The starting design is a nanobody of 112 residues, and its target is a lipocalin-like protein from Prevotellaceae. The model cannot place it on the target with any confidence. All structures and outcomes here are predictions of interface quality, untested by experiment.

Target sequence: MNTKNILFIILSAFLPFFASAQTNKPFQGTIYNAEYQVYIQMDFYEKDIEVPEQEIFGSLPGYLGAQRDTRKWLITDISLTKPTSAHLSIINDYGSEDLTATLTQNDDGTYTFTQQEGSTIKIVVDRKWVKLPKKLIFVMKTIP

Starting design: EVQLVESGGGLVQAGGSLRLSCVASGITIGGHGMAWYRQPPGNERDWVATIIGGFISYADSVKGRFTVSRDNAKNTLYLQMNSLEPEDTATYYCWDKRSSIWGQGTLVTVSS

Predicted complex (target, then binder):
């Protein structure tokens, strides 16, 4: 279960500028939106993300999940339109709804997720369906 | 009631081929997730392949040798297995995510 430990290994920050070699892979890691408590776990390069406890989905570019909802929205295909922008194909883990979206890393390091054609992503909060807004801002999850 | 019935298993020599079928009743396949699993003798069930909507995924051990397809008119999911190896010996199950129902399984034995 806890195989996805998001605990960053804190080493010396002696060389922060070229230690940002990870920043040339903006679509590798976990990004988080606090307002809706949703996250995206992704690696658009290795495409080796597995949904926890649901191995039947195999290896994916990523998925969107919620902290209080076990349902997942699968990122099944991606296309990098720029080094900092990707077009996504998404289907819910039930298979009943799909959509396209874009994900762009902004100059300030935040991410803009924009739903495009198809269904609207929704999550369950306190037994109620809540639709995510068309455009939602995510931030890279960091160690406190 | 949802039922899944697998068939097409049997004894085959290494290098051979088999096609498994999983006929669903009580639910219309398509649009939602279904999967093939296998349970080798004395081992746990291992995931083999998934189809969900238009997306298909395979376990690394079967990529390039196994192919999932479906026939919505017959409400049937297929697993075409080529280039079979003795390590593919197992009872094969189909599984439906919507109902969480398993089939009864069909035995595949690959002799060397």
């Amino acid at each position: 279960m806890n195989t996805k430990n998001i605990l960053f290994i804190i080493l010396s920050a002696f060389l922060p500028f070229f230690a940002s070699a990870q920043t040339n892979k903006p679509f590798q890691g976990t990004i988080y939106n606090a307002e809706y408590q949703v996250y995206i776990q992704m690696d658009f390069y290795e495409k080796d993300i597995e949904v926890p406890e649901q191995e039947i989905f195999g290896s994916l570019p990523g998925y969107l999940g919620a902290q209080r909802d076990t349902r997942k929205w699968l990122i099944t295909d991606i296309s990098l339109t720029k080094p900092t922008s990707a077009h996504l194909s998404i289907i819910n883990d039930y298979g009943s709804e799909d959509l396209t979206a874009t994900l762009t890393q902004n100059d300030d390091g935040t991410y803009t997720f924009t739903q495009q054609e198809g269904s609207t992503i929704k999550i369950v909060v306190d037994r109620k369906w809540v639709k995510l807004p068309k455009k939602l801002i995510f931030v890279m999850k960091t160690i406190p | 009631e949802v039922q899944l019935v697998e068939s097409g298993g049997g004894l085959v020599q290494a290098g051979g081929s088999l096609r498994l079928s999983c006929v669903a009743s009580g639910i219309t396949i398509g649009g939602h997730g279904m999967a093939w699993y296998r349970q080798p003798p004395g081992n746990e069930r291992d995931w083999v392949a998934t189809i969900i909507g238009g997306f298909i995924s395979y376990a690394d051990s079967v990529k390039g040798r196994f192919t999932v397809s479906r026939d919505n008119a017959k409400n049937t999911l297929y697993l075409q297995m080529n280039s079979l190896e003795p390590e593919d010996t197992a009872t094969y199950y189909c599984w439906d995510k919507r109902s969480s129902i398993w089939g009864q399984g069909t035995l595949v034995t690959v002799s060397s």

Residues are numbered sequentially along each chain, not by an antibody scheme. Each design is built on and compared with the template, the best design so far.

## Alanine at 31

Does G31A, which adds a methyl group in CDR1, help? It is computed to be about neutral, so the template stays. Neither version settles on the target, leaving no contacts to compare.

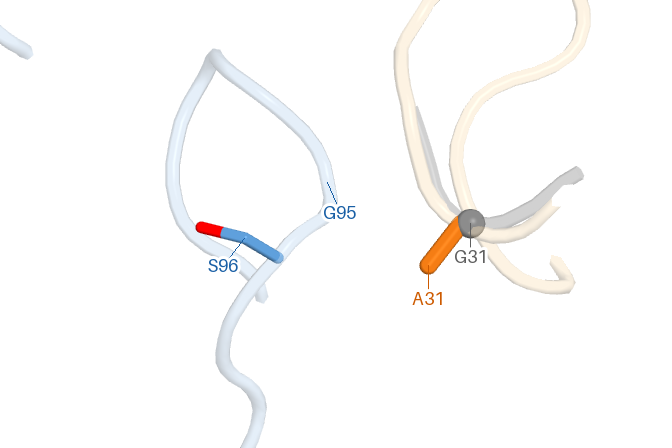
G31A near the target's Gly95 and Ser96, with the old side chain gray, the new one orange and target residues blue. Here and below, any dashes link polar atoms that lie close in one sampled model; the text goes by what most predictions agree on, which may be fewer bonds.

## Glutamine at 98

What happens when R98Q removes a positive charge from CDR3? The mutation is computed to be favorable and enters the template. The nanobody now has a credible pose, yet its Gln98 makes no consistent contact with the target. The gain may come from shedding arginine's length or charge, but the contacts do not show why.

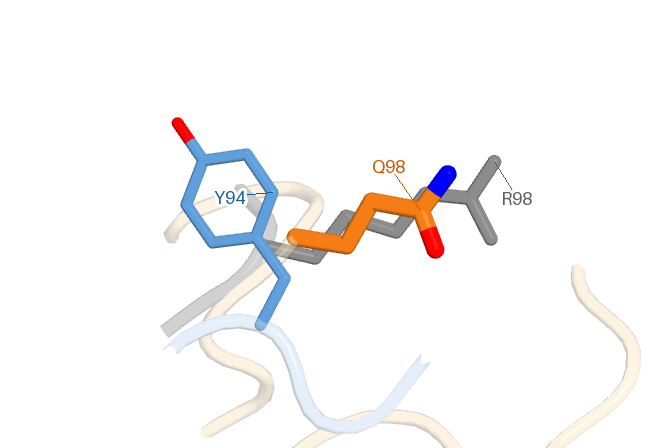
R98Q beside the target's Tyr94.

## Isoleucine at 55

Can F55I replace an aromatic ring in CDR2 with an aliphatic side chain? The swap is computed to be strongly unfavorable. The binder's Phe55 rests against the target's Leu60 and Thr76, and with isoleucine the pose becomes unreliable. Isoleucine is hydrophobic too, but branches next to the backbone, so its shape may be the problem.

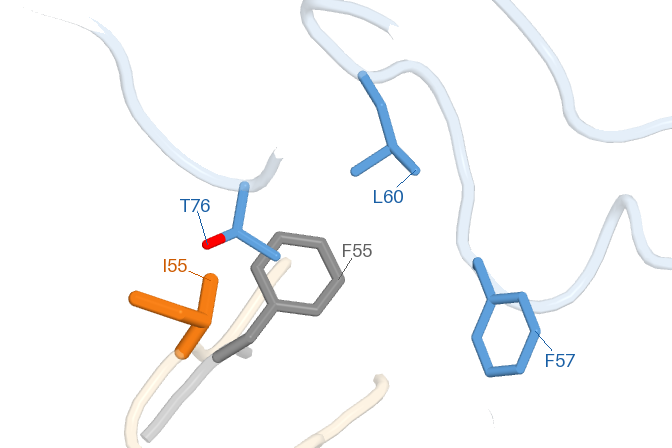
F55I with the target's Phe57, Leu60 and Thr76.

## Serine at 55

How does the small, polar replacement F55S fare? It is also computed to be highly unfavorable, again with no dependable pose. Serine probably offers too little nonpolar surface to cover the target's Leu60 and Thr76.

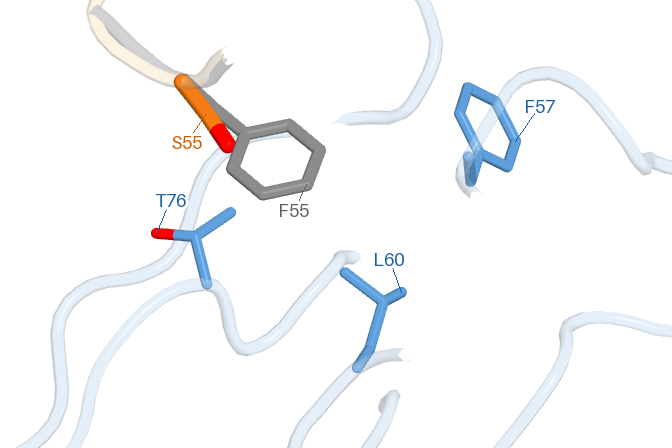
F55S laid onto the earlier design's pose, with the target's Phe57, Leu60 and Thr76.

## Aspartate at 57

Does CDR2 accept the negative charge of S57D? This design is computed to be very unfavorable. The binder's Ser57 hydrogen-bonds to the backbone of the target's Phe57, whereas the mutant finds no clear position. Aspartate is costly to strip of water and cannot normally donate a hydrogen bond, which may make it a poor partner for this backbone.

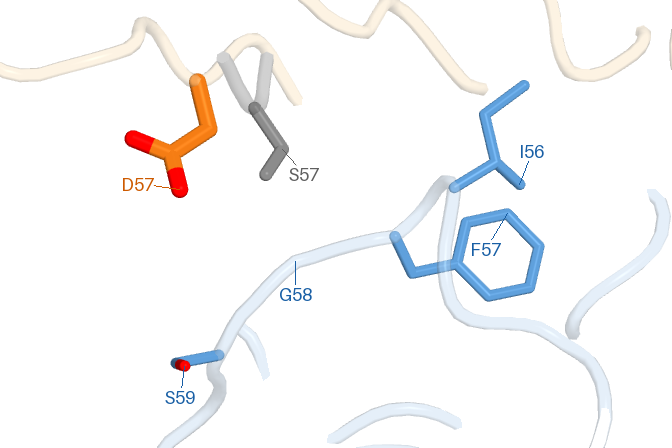
S57D against the target's Ile56, Phe57, Gly58 and Ser59.

## Arginine at 31, asparagine at 57

What do G31R and S57N do together? The pair is computed to be favorable, and both join the template. The binder's Gly31 only grazes the target's Tyr94 to Ser96, while Arg31 hydrogen-bonds to the Gly95 backbone and forms a salt bridge with the target's Asp98.

The binder's Asn57, a neutral hydrogen-bond donor and acceptor, keeps the bond to the target's Phe57 backbone and adds one to that of Ser59. Framework Trp47 also gains a bond to the target's Ile56 backbone. Either mutation, or both, could account for the improvement.

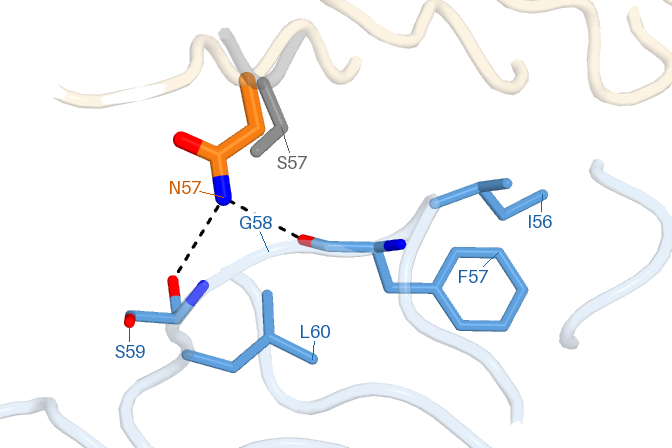
S57N with the target's Ile56 through Leu60.

## Tyrosine at 95

Is one aromatic as good as another in the CDR3 mutation W95Y? The result is computed to be sharply unfavorable. Both rings lie against the target's Ile56, but the binder's Tyr37 loses its contact there, and Arg31 loses its hydrogen bond and salt bridge. The larger tryptophan may help hold the whole nanobody in position.

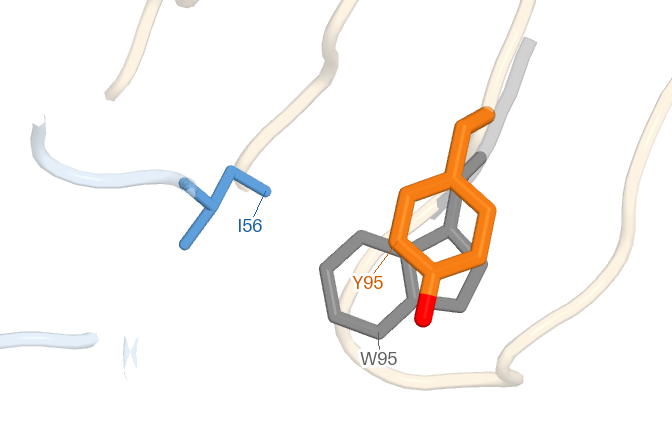
W95Y next to the target's Ile56.

## Isoleucine at 50

What comes of trading a CDR2 hydroxyl for more hydrocarbon with T50I? The trade is computed to be unfavorable. The binder's Thr50 touches the target's Ile56 and hydrogen-bonds to its backbone. Isoleucine extends the packing to the target's Phe57 but gives up that bond.

Neighboring contacts shift too: the binder's Trp47 loses its bond to Ile56, Asn57 switches its bond from the target's Phe57 to Ile56, and the binder's Asp46 approaches the like-charged target Glu55. The extra packing apparently does not make up for these changes.

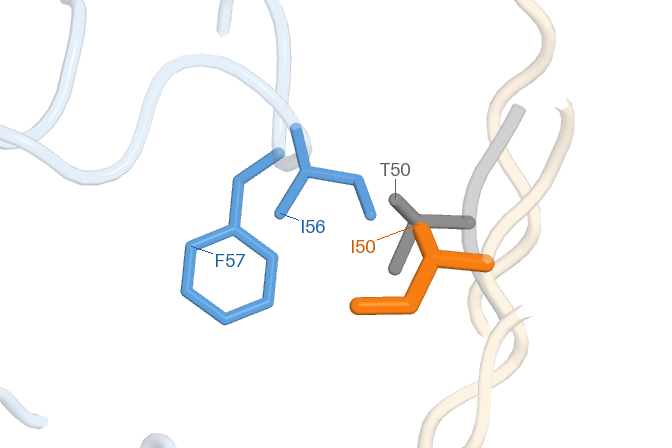
T50I with the target's Ile56 and Phe57.

## Valine at 52

Does one carbon matter when I52V shortens a CDR2 side chain? The mutation is computed to be unfavorable. The binder's Ile52 spans the target's Phe57 and the loop of Asp93, Tyr94 and Gly95, while valine reaches only Phe57. The extra length seems necessary to bridge the helix and the loop.

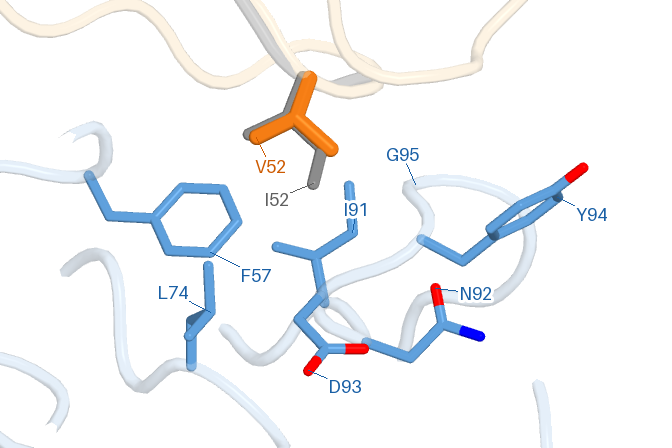
I52V among the target's Phe57, Leu74 and Ile91 through Gly95.

## Leucine at 31

Can a hydrophobic side chain serve in CDR1, as in R31L? This change is computed to be unfavorable. Arginine's bond to the target's Gly95 backbone and its salt bridge with Asp98 give way to a faint contact with Tyr94. Although the binder's Phe55 picks up the target's Ile91, the outcome suggests that arginine's polar interactions are worth more.

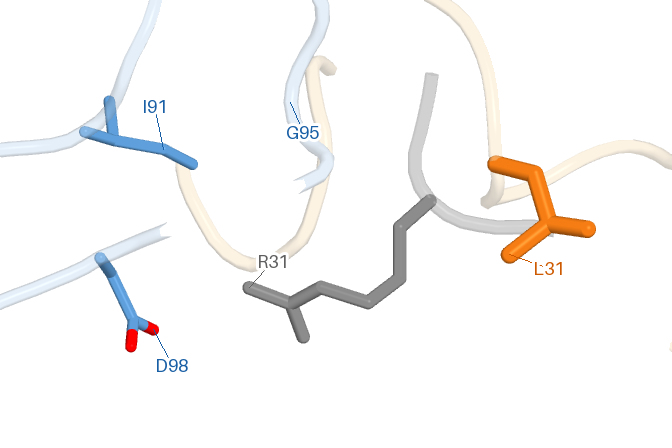
R31L with the target's Ile91, Gly95 and Asp98.

## Leucine at 55

How does F55L compare with keeping the ring? Leucine is computed to be favorable and is carried forward. It keeps the contact with the target's Leu60 and exchanges Thr76 for Phe57. The binder's Ile52 gains the target's Ile91, and Arg31 moves its hydrogen bonding from the Gly95 backbone to that of Ser96. Against this, the binder's Tyr37 no longer touches Ile56, and Trp47 loses its bond there.

Like phenylalanine, leucine is nonpolar and branches one carbon farther out than isoleucine. That shape may explain the contrast, although isoleucine and serine were tried on an earlier template.

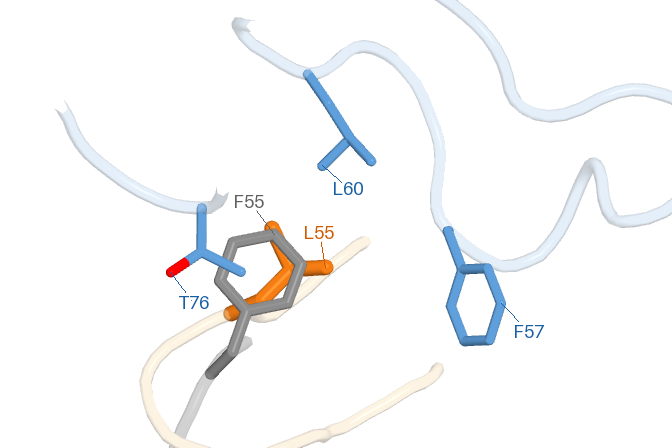
F55L with the target's Phe57, Leu60 and Thr76.

## Isoleucine at 50, beside Leu55

Does T50I behave differently on the updated template? It is again computed to be unfavorable. The binder's Thr50 now touches both Ile56 and Phe57 of the target, so isoleucine gains no partner and still forfeits the backbone hydrogen bond. The binder's Ile52 adds a contact with the target's Tyr94, but the lost bond, common to both attempts, is the likely deciding factor.

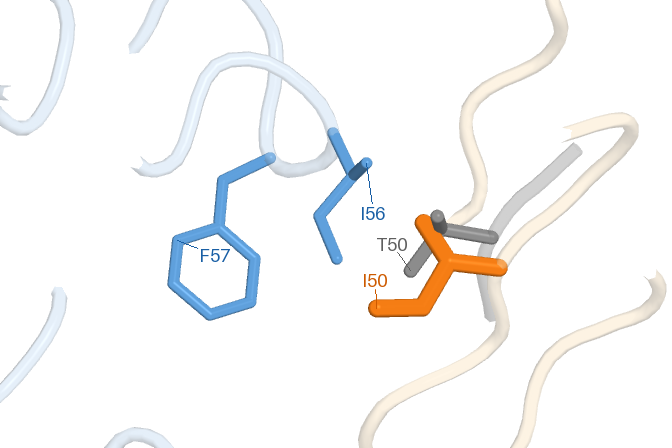
T50I in the updated template, with the target's Ile56 and Phe57.

## Threonine at 30

What does G30T bring to CDR1? It is computed to be favorable and becomes part of the template. Glycine and threonine alike only brush the target's Gly95, while elsewhere the binder's Ile52 gains the target's Leu74. Threonine may restrain a flexible loop, but its own contacts do not explain the benefit.

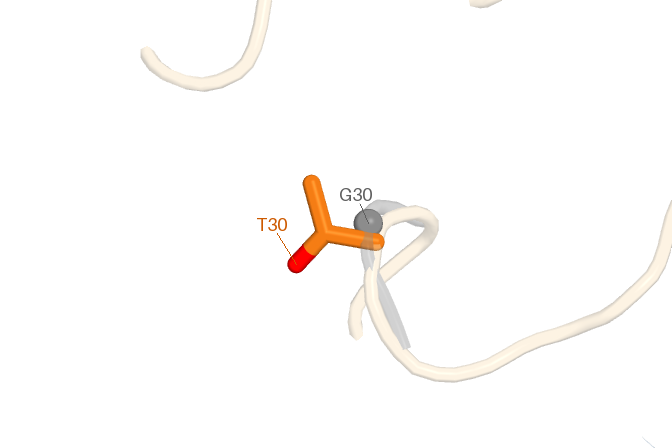
G30T, with no target residue close enough to be drawn.

## Phenylalanine at 33 and 50

Is there room for the two rings of G33F, in CDR1, and T50F? The combination is computed to be severely unfavorable, and no trustworthy pose remains. In the template, Gly33 makes a backbone-to-backbone hydrogen bond with the target's Tyr94, and Thr50 holds the target's Ile56 and Phe57. Either ring could crowd these close approaches.

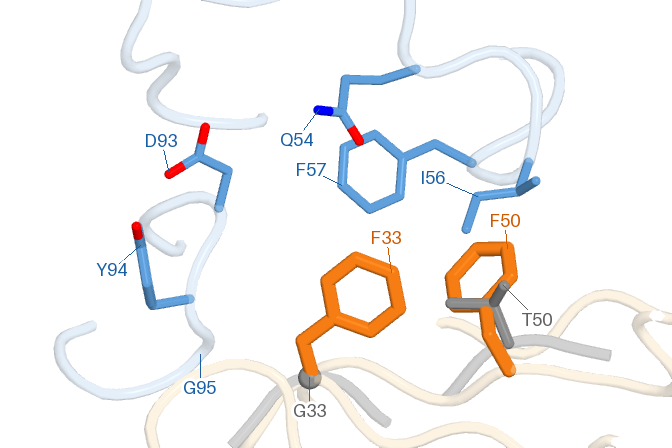
G33F and T50F with the target's Gln54, Ile56, Phe57 and Asp93 through Gly95.

## Phenylalanine at 33, valine at 97

And if G33F comes with the CDR3 mutation K97V? This pairing is computed to be strongly unfavorable too, with an uncertain pose. The binder's Lys97 lies along the target's Phe57 and Tyr94 and hydrogen-bonds to Gln54 and the Asp93 backbone, a reach that short, nonpolar valine cannot match. G33F is a suspect in both double mutants, but is never tested alone.

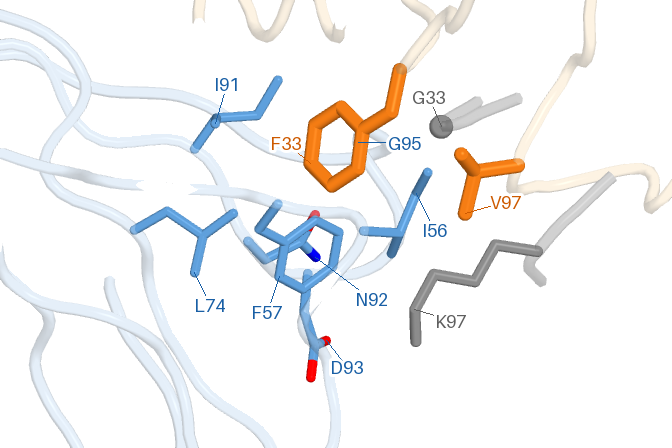
G33F and K97V with the target's Ile56, Phe57, Leu74, Ile91 to Asp93, and Gly95.

## What the target wants

The best design carries G30T, G31R, F55L, S57N and R98Q. Its interface is confidently predicted and is computed to be far more favorable than that of the start.

Final design: EVQLVESGGGLVQAGGSLRLSCVASGITITRHGMAWYRQPPGNERDWVATIIGGLINYADSVKGRFTVSRDNAKNTLYLQMNSLEPEDTATYYCWDKQSSIWGQGTLVTVSS

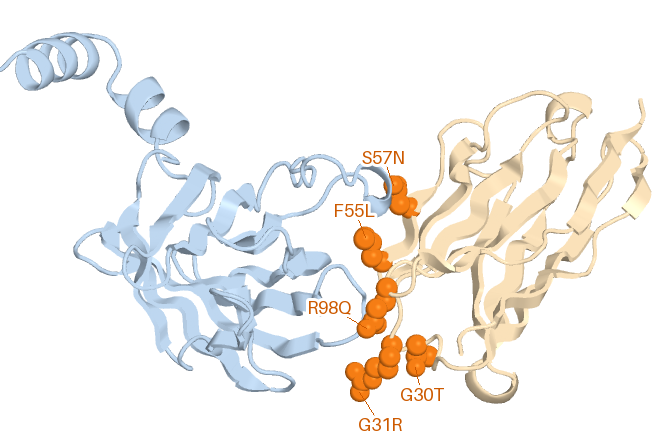
The final complex, with the target pale blue, the binder pale orange and side chains that differ from the start as orange spheres.

Around the target's helical Ile56 and Phe57, the predictions favor shaped hydrophobic packing alongside neutral hydrogen bonds. The binder's Ile52 bridges Phe57 to Leu74, Ile91, Asp93 and Gly95, while Leu55 covers Phe57 and Leu60. Its Thr50 and Asn57 bond to the Ile56 backbone, and Trp47 lies against that residue. Tryptophan is preferred to tyrosine at binder position 95, though it is not among the final direct contacts.

Along the target's stretch from Asp93 to Asp98, the predictions favor long, positive side chains and close backbone pairing. The binder's Arg31 bonds to the Ser96 backbone and pairs with Asp98, Lys97 links Asp93 to Gln54, and Gly33 bonds to Tyr94. The binder's Gln98, which now rests on Tyr94, is preferred to arginine, and its Thr30 seems to help indirectly.

In the binder, the predictions argue against leucine at 31, isoleucine at 50, a shorter side chain at 52, isoleucine or serine at 55 and aspartate at 57. They also disfavor phenylalanine at 33, at least when combined with T50F or K97V.